# Shaping a minibinder against a death-on-curing toxin

Our starting design is a 72-residue minibinder that lays its long first helix across the target, with its third helix alongside. The target is a death-on-curing family toxin from a type II toxin-antitoxin system of Alphaproteobacteria.

Target sequence: MTRPKWLPEWLVYEVHEDQIAEHGGAAGVRDAGLLDSALARPLNAFAYGVEDIFDLAALYAAGVVKNHPFVDGNKRTGFILSELFLNANGWSLDAADDDVIASVLLLAGGEWDEQNYAAWLRENASRTAA

Starting binder: MSRREKRLIRVLLRLLRIIARYFKRKYEKKYGKKITLKEAIEYYSKNGMDELSKEMIQPFLDKAIKLFEKLR

Predicted starting complex, target first:
Amino acid sequence: MTRPKWLPEWLVYEVHEDQIAEHGGAAGVRDAGLLDSALARPLNAFAYGVEDIFDLAALYAAGVVKNHPFVDGNKRTGFILSELFLNANGWSLDAADDDVIASVLLLAGGEWDEQNYAAWLRENASRTAA
Amino acid sequence: MSRREKRLIRVLLRLLRIIARYFKRKYEKKYGKKITLKEAIEYYSKNGMDELSKEMIQPFLDKAIKLFEKLR
């Protein structure tokens, strides 16, 4: 079994800073404990037997989107982390920006749970050519 | 260029920007001296990048090269 390639913590902070720089809002971590908890979710799920890359990617997004660990940019950061996790593990999204926005809003609003979001990722991703 | 290919290029550019900024901050913290993003890229290109950063970039870099070759 191949272990998933996890996103390093420094990359998570830099993704957030990059999203604030591009889109505005206040930088910074609102609650470090909630950030730690969000980032632990995919690792904990893997430790308990969740091996599906799309399920793990969805936990990255849901953790940040729902825990709201940053002052601003939680939705955008959460999505980017899920995309980067997929990319690091051999998958690339093929979705229009409006569909991406809609999916993240459904997750944030609670209309979708992590399983719904994972299914959407799975339907909109294909293997990155090696 | 397809929507998927455009998205991959966008991801690559984001990663390159993020990694450059990370190394700029690392250099500035270590040496107490400000450098530009270009100088940081040049420094870490000559002196090495950690293996995780290389692994994150490599698949996107390989794909970007193939896309640029198609556009020629």

Every structure here is predicted, and every effect is computed from the modelled interface rather than measured.

At one end of helix 1, the binder's Arg3, Arg4, Arg7 and Arg10 meet the region around target Asp94 and Asp97. The middle of the helix rests on target Ile80, Glu83 and Leu84, and the far end reaches target Asp18, Glu14 and Trp10. All mutations are in the binder. Each variant is built on the best design so far, and its mutations carry forward only if it improves on that design.

## Along the arginine-rich helix

We begin with Arg4 to Glu and Ser53 to Val. Arg4 lies against target Asp94 and hydrogen-bonds to target Ser126 and the Arg127 backbone, while Ser53 grazes target Trp10. Predicted binding is essentially unchanged, so we keep the starting design. Glu4 retains the Ser126 bond but puts a negative charge beside Asp94, a cost that Val53 may offset by settling against Trp10.

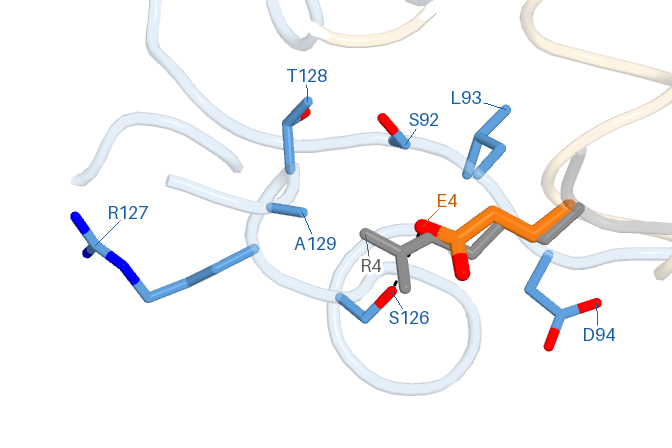
Arg4 to Glu near target Ser92, Asp94 and Ser126, with the old side chain gray, the new one orange and target residues blue. The close-ups each come from a single predicted structure, whose polar contacts are dashed; some don't hold up in repeat predictions, and the text doesn't count them.

Now take Arg4 to Phe, Arg7 to Lys, Tyr22 to Ala and Phe60 to Trp. Arg7 forms salt bridges with target Glu83 and Asp97, Tyr22 covers target Trp10 and Glu14, and Phe60 touches target Asn87. The modelled interaction gets weaker. Trp60 finds a hydrophobic patch around target Leu7 and Leu11, but Lys7 misses Glu83 and Phe4 loses the hydrogen bonds, which probably matters more.

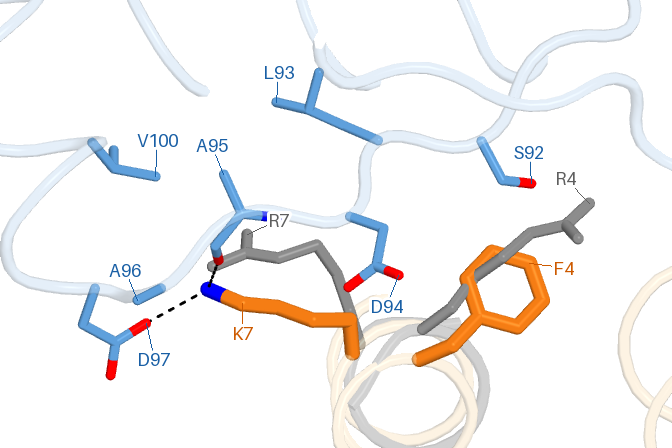
Arg7 to Lys and Arg4 to Phe beside target Asp94, Ala95 and Asp97.

In mid-helix we have Val11 to Asn and Arg14 to His. Val11 rests on target Glu83, and Arg14 pairs with that same acid while leaning on target Ile80. The result is a predicted loss. The binder cannot be placed reliably, so we have no new contacts to interpret.

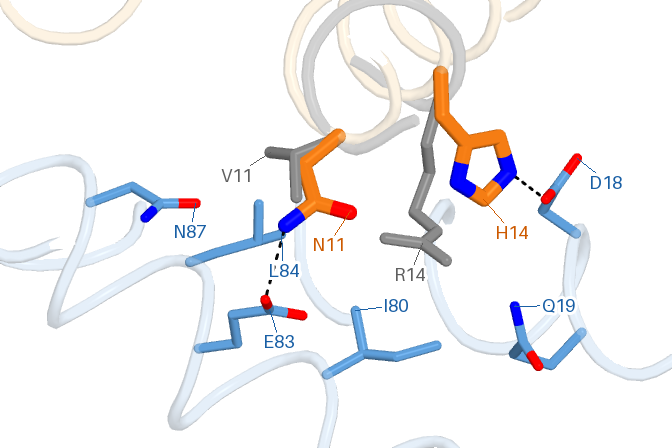
Arg14 to His and Val11 to Asn, with target Ile80, Glu83 and Leu84.

What about Arg4 to Lys with Phe23 to Tyr? Arg4 holds target Ser126 and Arg127, and Phe23 has no lasting contact. Predicted binding is improved, and both mutations carry forward. Lys4 keeps the arginine's partners and Tyr23 gains none, so the contacts leave this gain unexplained.

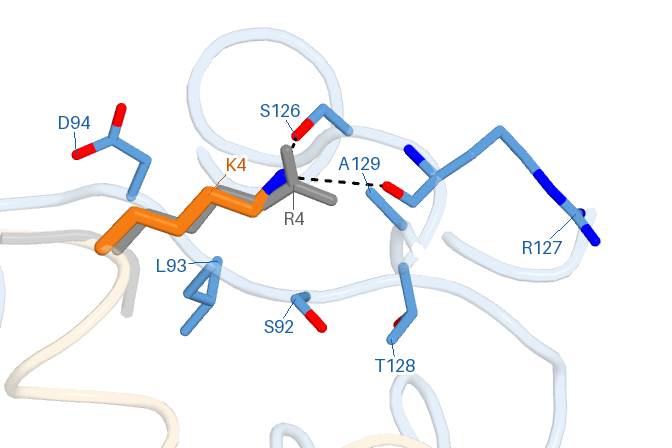
Arg4 to Lys beside target Asp94, Ser126 and Arg127.

Next come Arg10 to His and Arg14 to Trp, at positions that form salt bridges with target Asp97 and Glu83, respectively. The pair is predicted to diminish binding. Trp14 spreads over target Val15, Asp18, Ile80 and Leu84 and hydrogen-bonds to Asp18. However, His10 has no stable partner and binder Arg3 loses its packing on the target's Asp94 loop, and those losses may outweigh the ring's contribution.

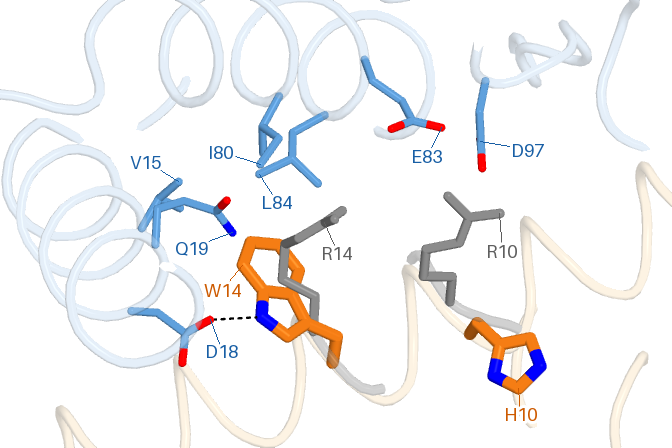
Arg14 to Trp and Arg10 to His, with target Val15, Asp18, Ile80 and Asp97.

## The target's Asp94 loop and its surroundings

Consider Lys4 to Asp, Asp50 to Asn, Leu52 to Ala and Phe60 to Glu. Lys4 sits on target Asp94, Asp50 brushes target Trp10, and Leu52 and Phe60 touch target Pro8 and Asn87. We get a large predicted loss, with no dependable bound arrangement. New carboxylates facing an acidic surface could be responsible, although Glu was tolerated at position 4 earlier.

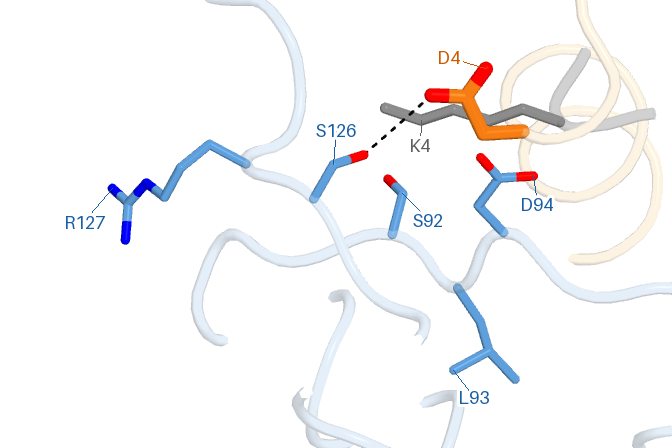
Lys4 to Asp near target Ser92, Asp94 and Ser126.

Another variant combines Lys4 to Trp, Ile18 to Arg and Arg21 to His. Far along the helix from Lys4, Ile18 nestles among target Glu14, Val15 and Asp18, and Arg21 pairs with that aspartate. This is predicted to be severely damaging. The binder's placement becomes uncertain, perhaps because both ends of the interface are disturbed together.

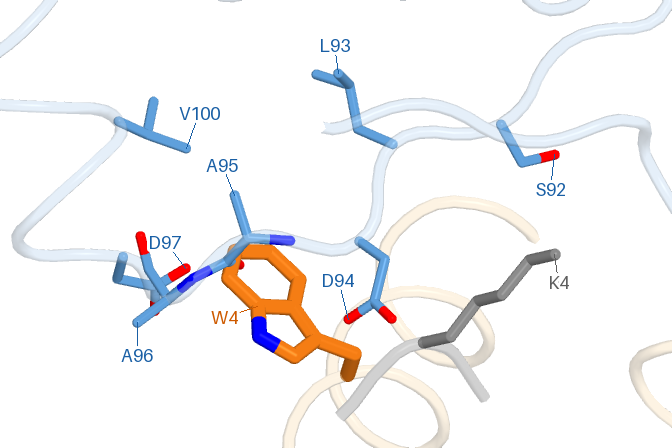
Lys4 to Trp, overlaid on the earlier design's pose, with target Ser92, Asp94 and Asp97.

Then we try Arg7 to Met and Arg14 to Ile. Both arginines pair with target Glu83, and Arg7 also reaches target Asp97. Predicted binding is reduced. Met7 lies along target Leu93, Asp94 and Ala95, and Ile14 still touches target Ile80, but this packing apparently cannot replace the salt bridges.

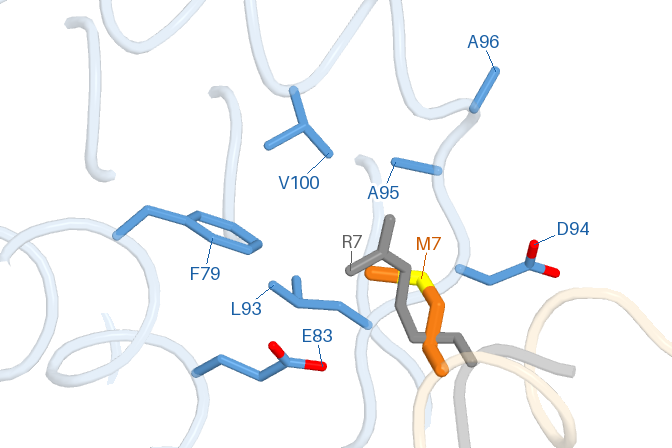
Arg7 to Met among target Glu83, Leu93, Asp94 and Ala95.

## The central patch around target Ile80 and Leu84

Here the mutations are Val11 to Gln and Leu52 to Lys, replacing side chains that rest on target Glu83 and Pro8. The modelled interaction weakens. Gln11 keeps its contact and adds a hydrogen bond to target Asn87, while Lys52 only skims target Trp10. The new bond may be too little to repay the lost hydrophobic contact.

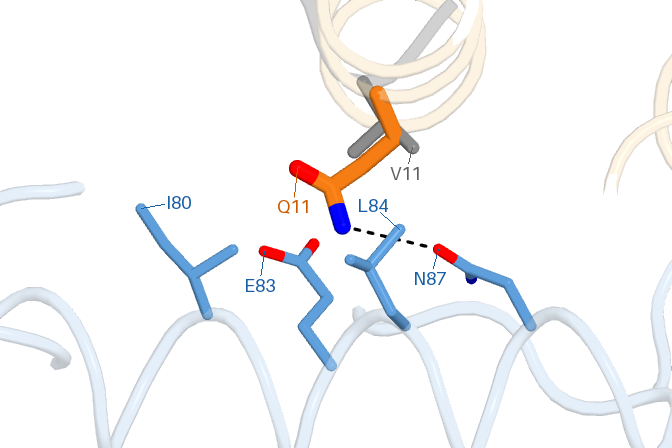
Val11 to Gln facing target Glu83, Leu84 and Asn87.

Now look at Leu15 to Val and Pro59 to Ala. Leu15 sits against target Leu84, and Pro59, inside helix 3, just reaches target Thr128. The predicted gain is large, and this becomes the best design so far. Binder Val15 still meets Leu84, Ala59 has no consistent contact, and binder Leu52 picks up target Leu7. Such modest changes explain little. Removing a helix-disrupting proline may let helix 3 sit better, but we cannot separate the two mutations.

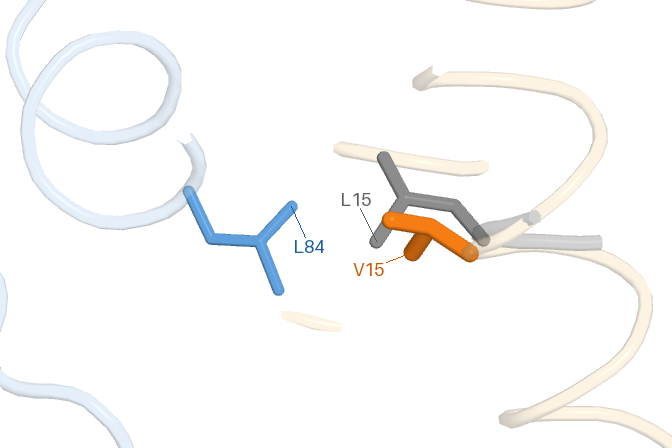
Leu15 to Val against target Leu84.

To this we add Arg14 to Phe, Tyr31 to Phe, Leu52 to Thr and Ile57 to Thr. Arg14 by now contacts only target Ile80, Leu52 touches target Leu7 and Ala88, and the other two have no regular partners. The set is predicted to boost binding, and we keep all four. Phe14 spans target Val15, Asp18 and Ile80, Thr52 meets target Trp6 and Pro8, and binder Ile19 and Ser53 engage target Trp10. A flat ring plausibly suits the partly hydrophobic site better than an arginine that has already lost its salt bridge.

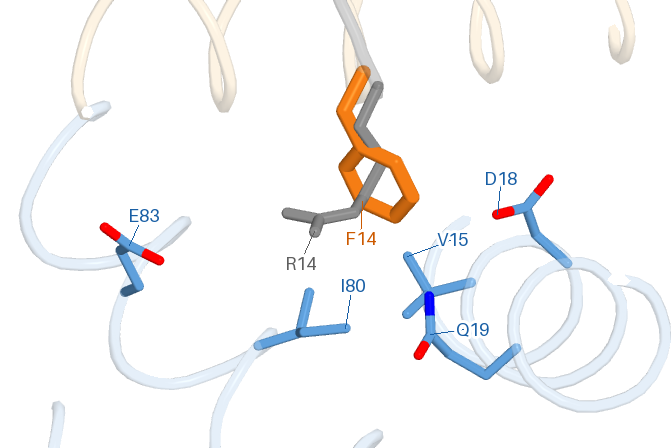
Arg14 to Phe among target Val15, Asp18 and Ile80.

## Helix 3 and the edges of the interface

Take Lys4 to His, Tyr22 to Met, Thr52 to Leu and Glu55 to Tyr. On the target, Lys4 bonds to Ser126 and Arg127, Tyr22 covers Trp10 and Glu14, Thr52 touches Trp6 and Pro8, and Glu55 pairs with the target's own Arg3. Predicted binding is sharply reduced. The binder shifts, and although Tyr55 reaches Trp10, binder Val11, Val15 and Ile19 all lose their packing. The new contacts seem to come at the expense of helix 1.

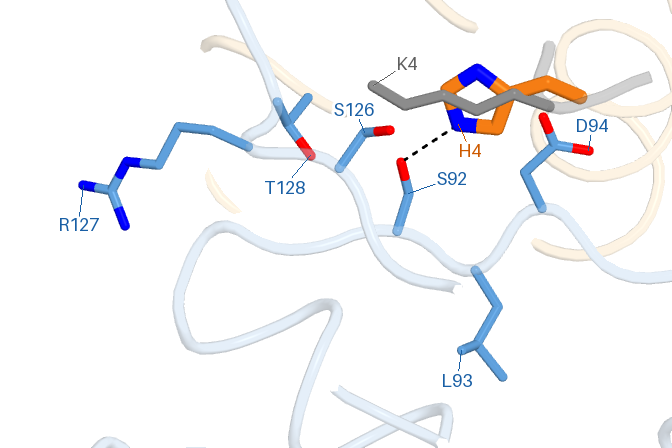
Lys4 to His near target Ser92, Asp94 and Ser126.

The next variant carries Leu8 to Tyr, Phe14 to Leu and Glu55 to Asp. Leu8 lightly brushes target Asn87, Ser92 and Thr128, Phe14 covers the central patch, and Glu55 pairs with target Arg3. The modelled interaction gets much weaker. Tyr8 settles on Asn87 and Thr128 and Asp55 switches to target Lys5, but Leu14 hardly reaches the target. Losing the ring's coverage is a likely cause, though it is not tested alone.

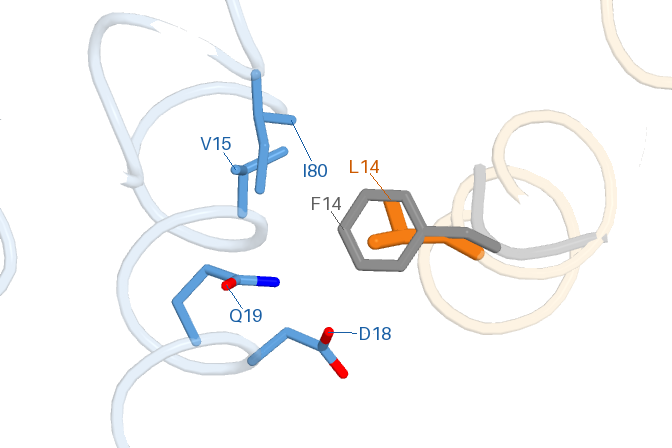
Phe14 to Leu, with target Val15, Asp18, Gln19 and Ile80.

Suppose we change Lys4 to Thr, Ile18 to Asn and Tyr22 to Asn. Lys4 holds its usual hydrogen bonds, while Ile18 and Tyr22 together cover target Trp10, Glu14, Val15 and Asp18. A large predicted loss follows. There is no trustworthy placement to inspect, but short polar side chains are probably poor substitutes for that broad packing surface.

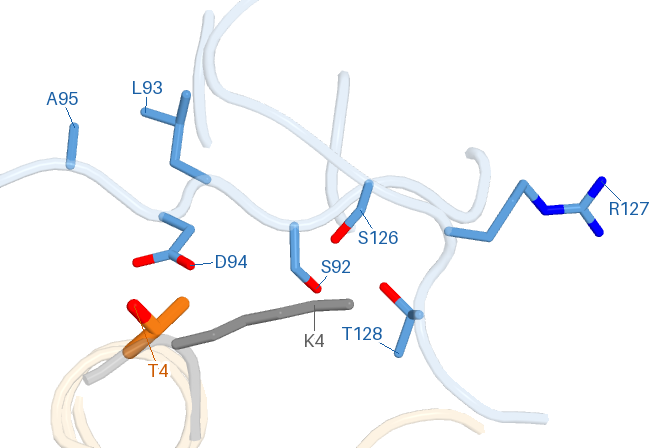
Lys4 to Thr, overlaid on the earlier design's pose, with target Asp94, Ser126 and Arg127.

We move on to Lys34 to Pro, Lys63 to Thr and Phe68 to Tyr. Only Lys63 has a persistent contact, with target Asn87. The combination is predicted to be advantageous, and all three are retained. Thr63 merely grazes target Thr128, and binder Arg3 gains a hydrogen bond to the backbone of target Asp94. The mutated residues' contacts offer no explanation, although proline might stiffen the binder's loop.

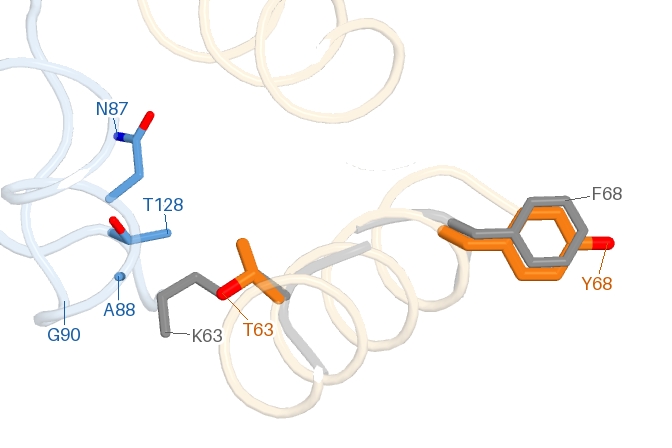
Lys63 to Thr and Phe68 to Tyr, with target Asn87, Ala88 and Thr128.

Back on helix 1, we try Lys4 to Tyr and Arg7 to Val. Lys4 still bonds to target Ser126 and Arg127, and Arg7 links target Glu83 and Asp97. Predicted binding is reduced. Tyr4 packs without hydrogen bonding, Val7 makes only glancing contact, and binder Arg10 also lets go of Asp97. This acidic region appears to need its positive partners.

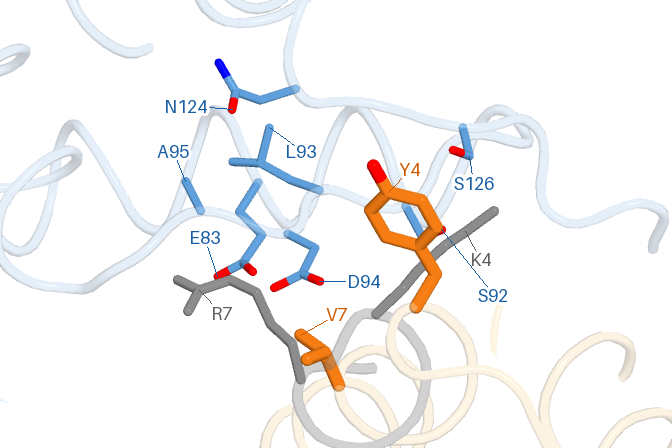
Lys4 to Tyr and Arg7 to Val near target Glu83, Leu93, Asp94 and Ser126.

Now consider Tyr22 to Trp, Tyr23 to Leu and Glu55 to Trp. Both tyrosines currently lean on target Trp10, and Glu55 pairs with target Arg3. These mutations are predicted to diminish binding greatly. Trp22 keeps the old contacts, but Leu23 loses Trp10 and Trp55 trades the salt bridge for packing on target Lys5. Binder Val15, Ile18 and Ile19 also lose contacts, suggesting a poorer fit along the helix.

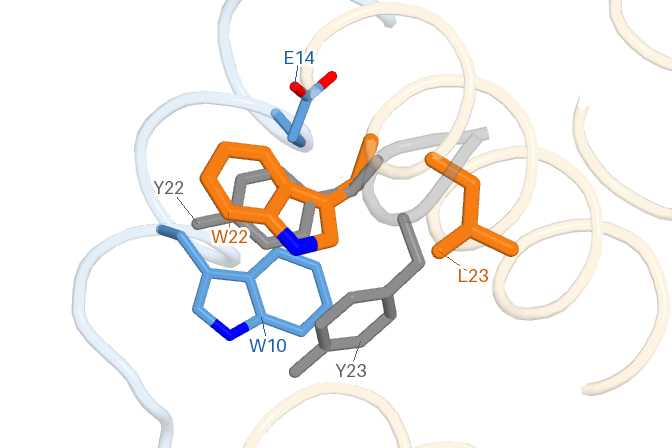
Tyr22 to Trp and Tyr23 to Leu beside target Trp10 and Glu14.

## The whole interface

The best design overall is the variant that added Pro34, Thr63 and Tyr68. It inherits Lys4, Phe14, Val15, Tyr23, Phe31, Thr52, Thr57 and Ala59. Its interface is confidently modelled, and its predicted binding is greatly improved over the start.

Final binder: MSRKEKRLIRVLLFVLRIIARYYKRKYEKKFGKPITLKEAIEYYSKNGMDETSKEMTQAFLDTAIKLYEKLR

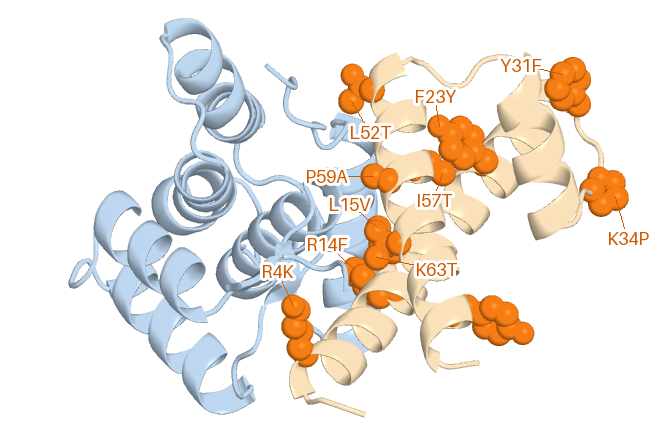
The final complex, with the target pale blue, the binder pale orange and side chains that differ from the start as orange spheres.

So what does this target want? Since mutations always came in groups, our reading of single positions is an inference. The predictions favor a helix with long, positive side chains at both ends of its binding face. Arg3, Arg7 and Arg10 serve target Asp94, Glu83 and Asp97, Lys4 bonds to target Ser126 and Arg127, and Arg17, Arg21 and Arg25 meet target Asp18 and Glu14.

Between those charges, they favor Phe at 14 and compact hydrophobic residues at 11, 15 and 18, with Ile19, Tyr22 and Tyr23 gathered around target Trp10. A proline-free helix 3 lends support: Thr52, Ser53 and Met56 cover the target from Trp6 to Leu11, Glu55 pairs with target Arg3, and Ala59 and Phe60 rest near target Ala88.

The predictions argue against removing the arginines at 7 and 10, putting polar residues at 11 or 18, shrinking the side chains at 14 or 22, and placing bulky aromatics at 4 or 55.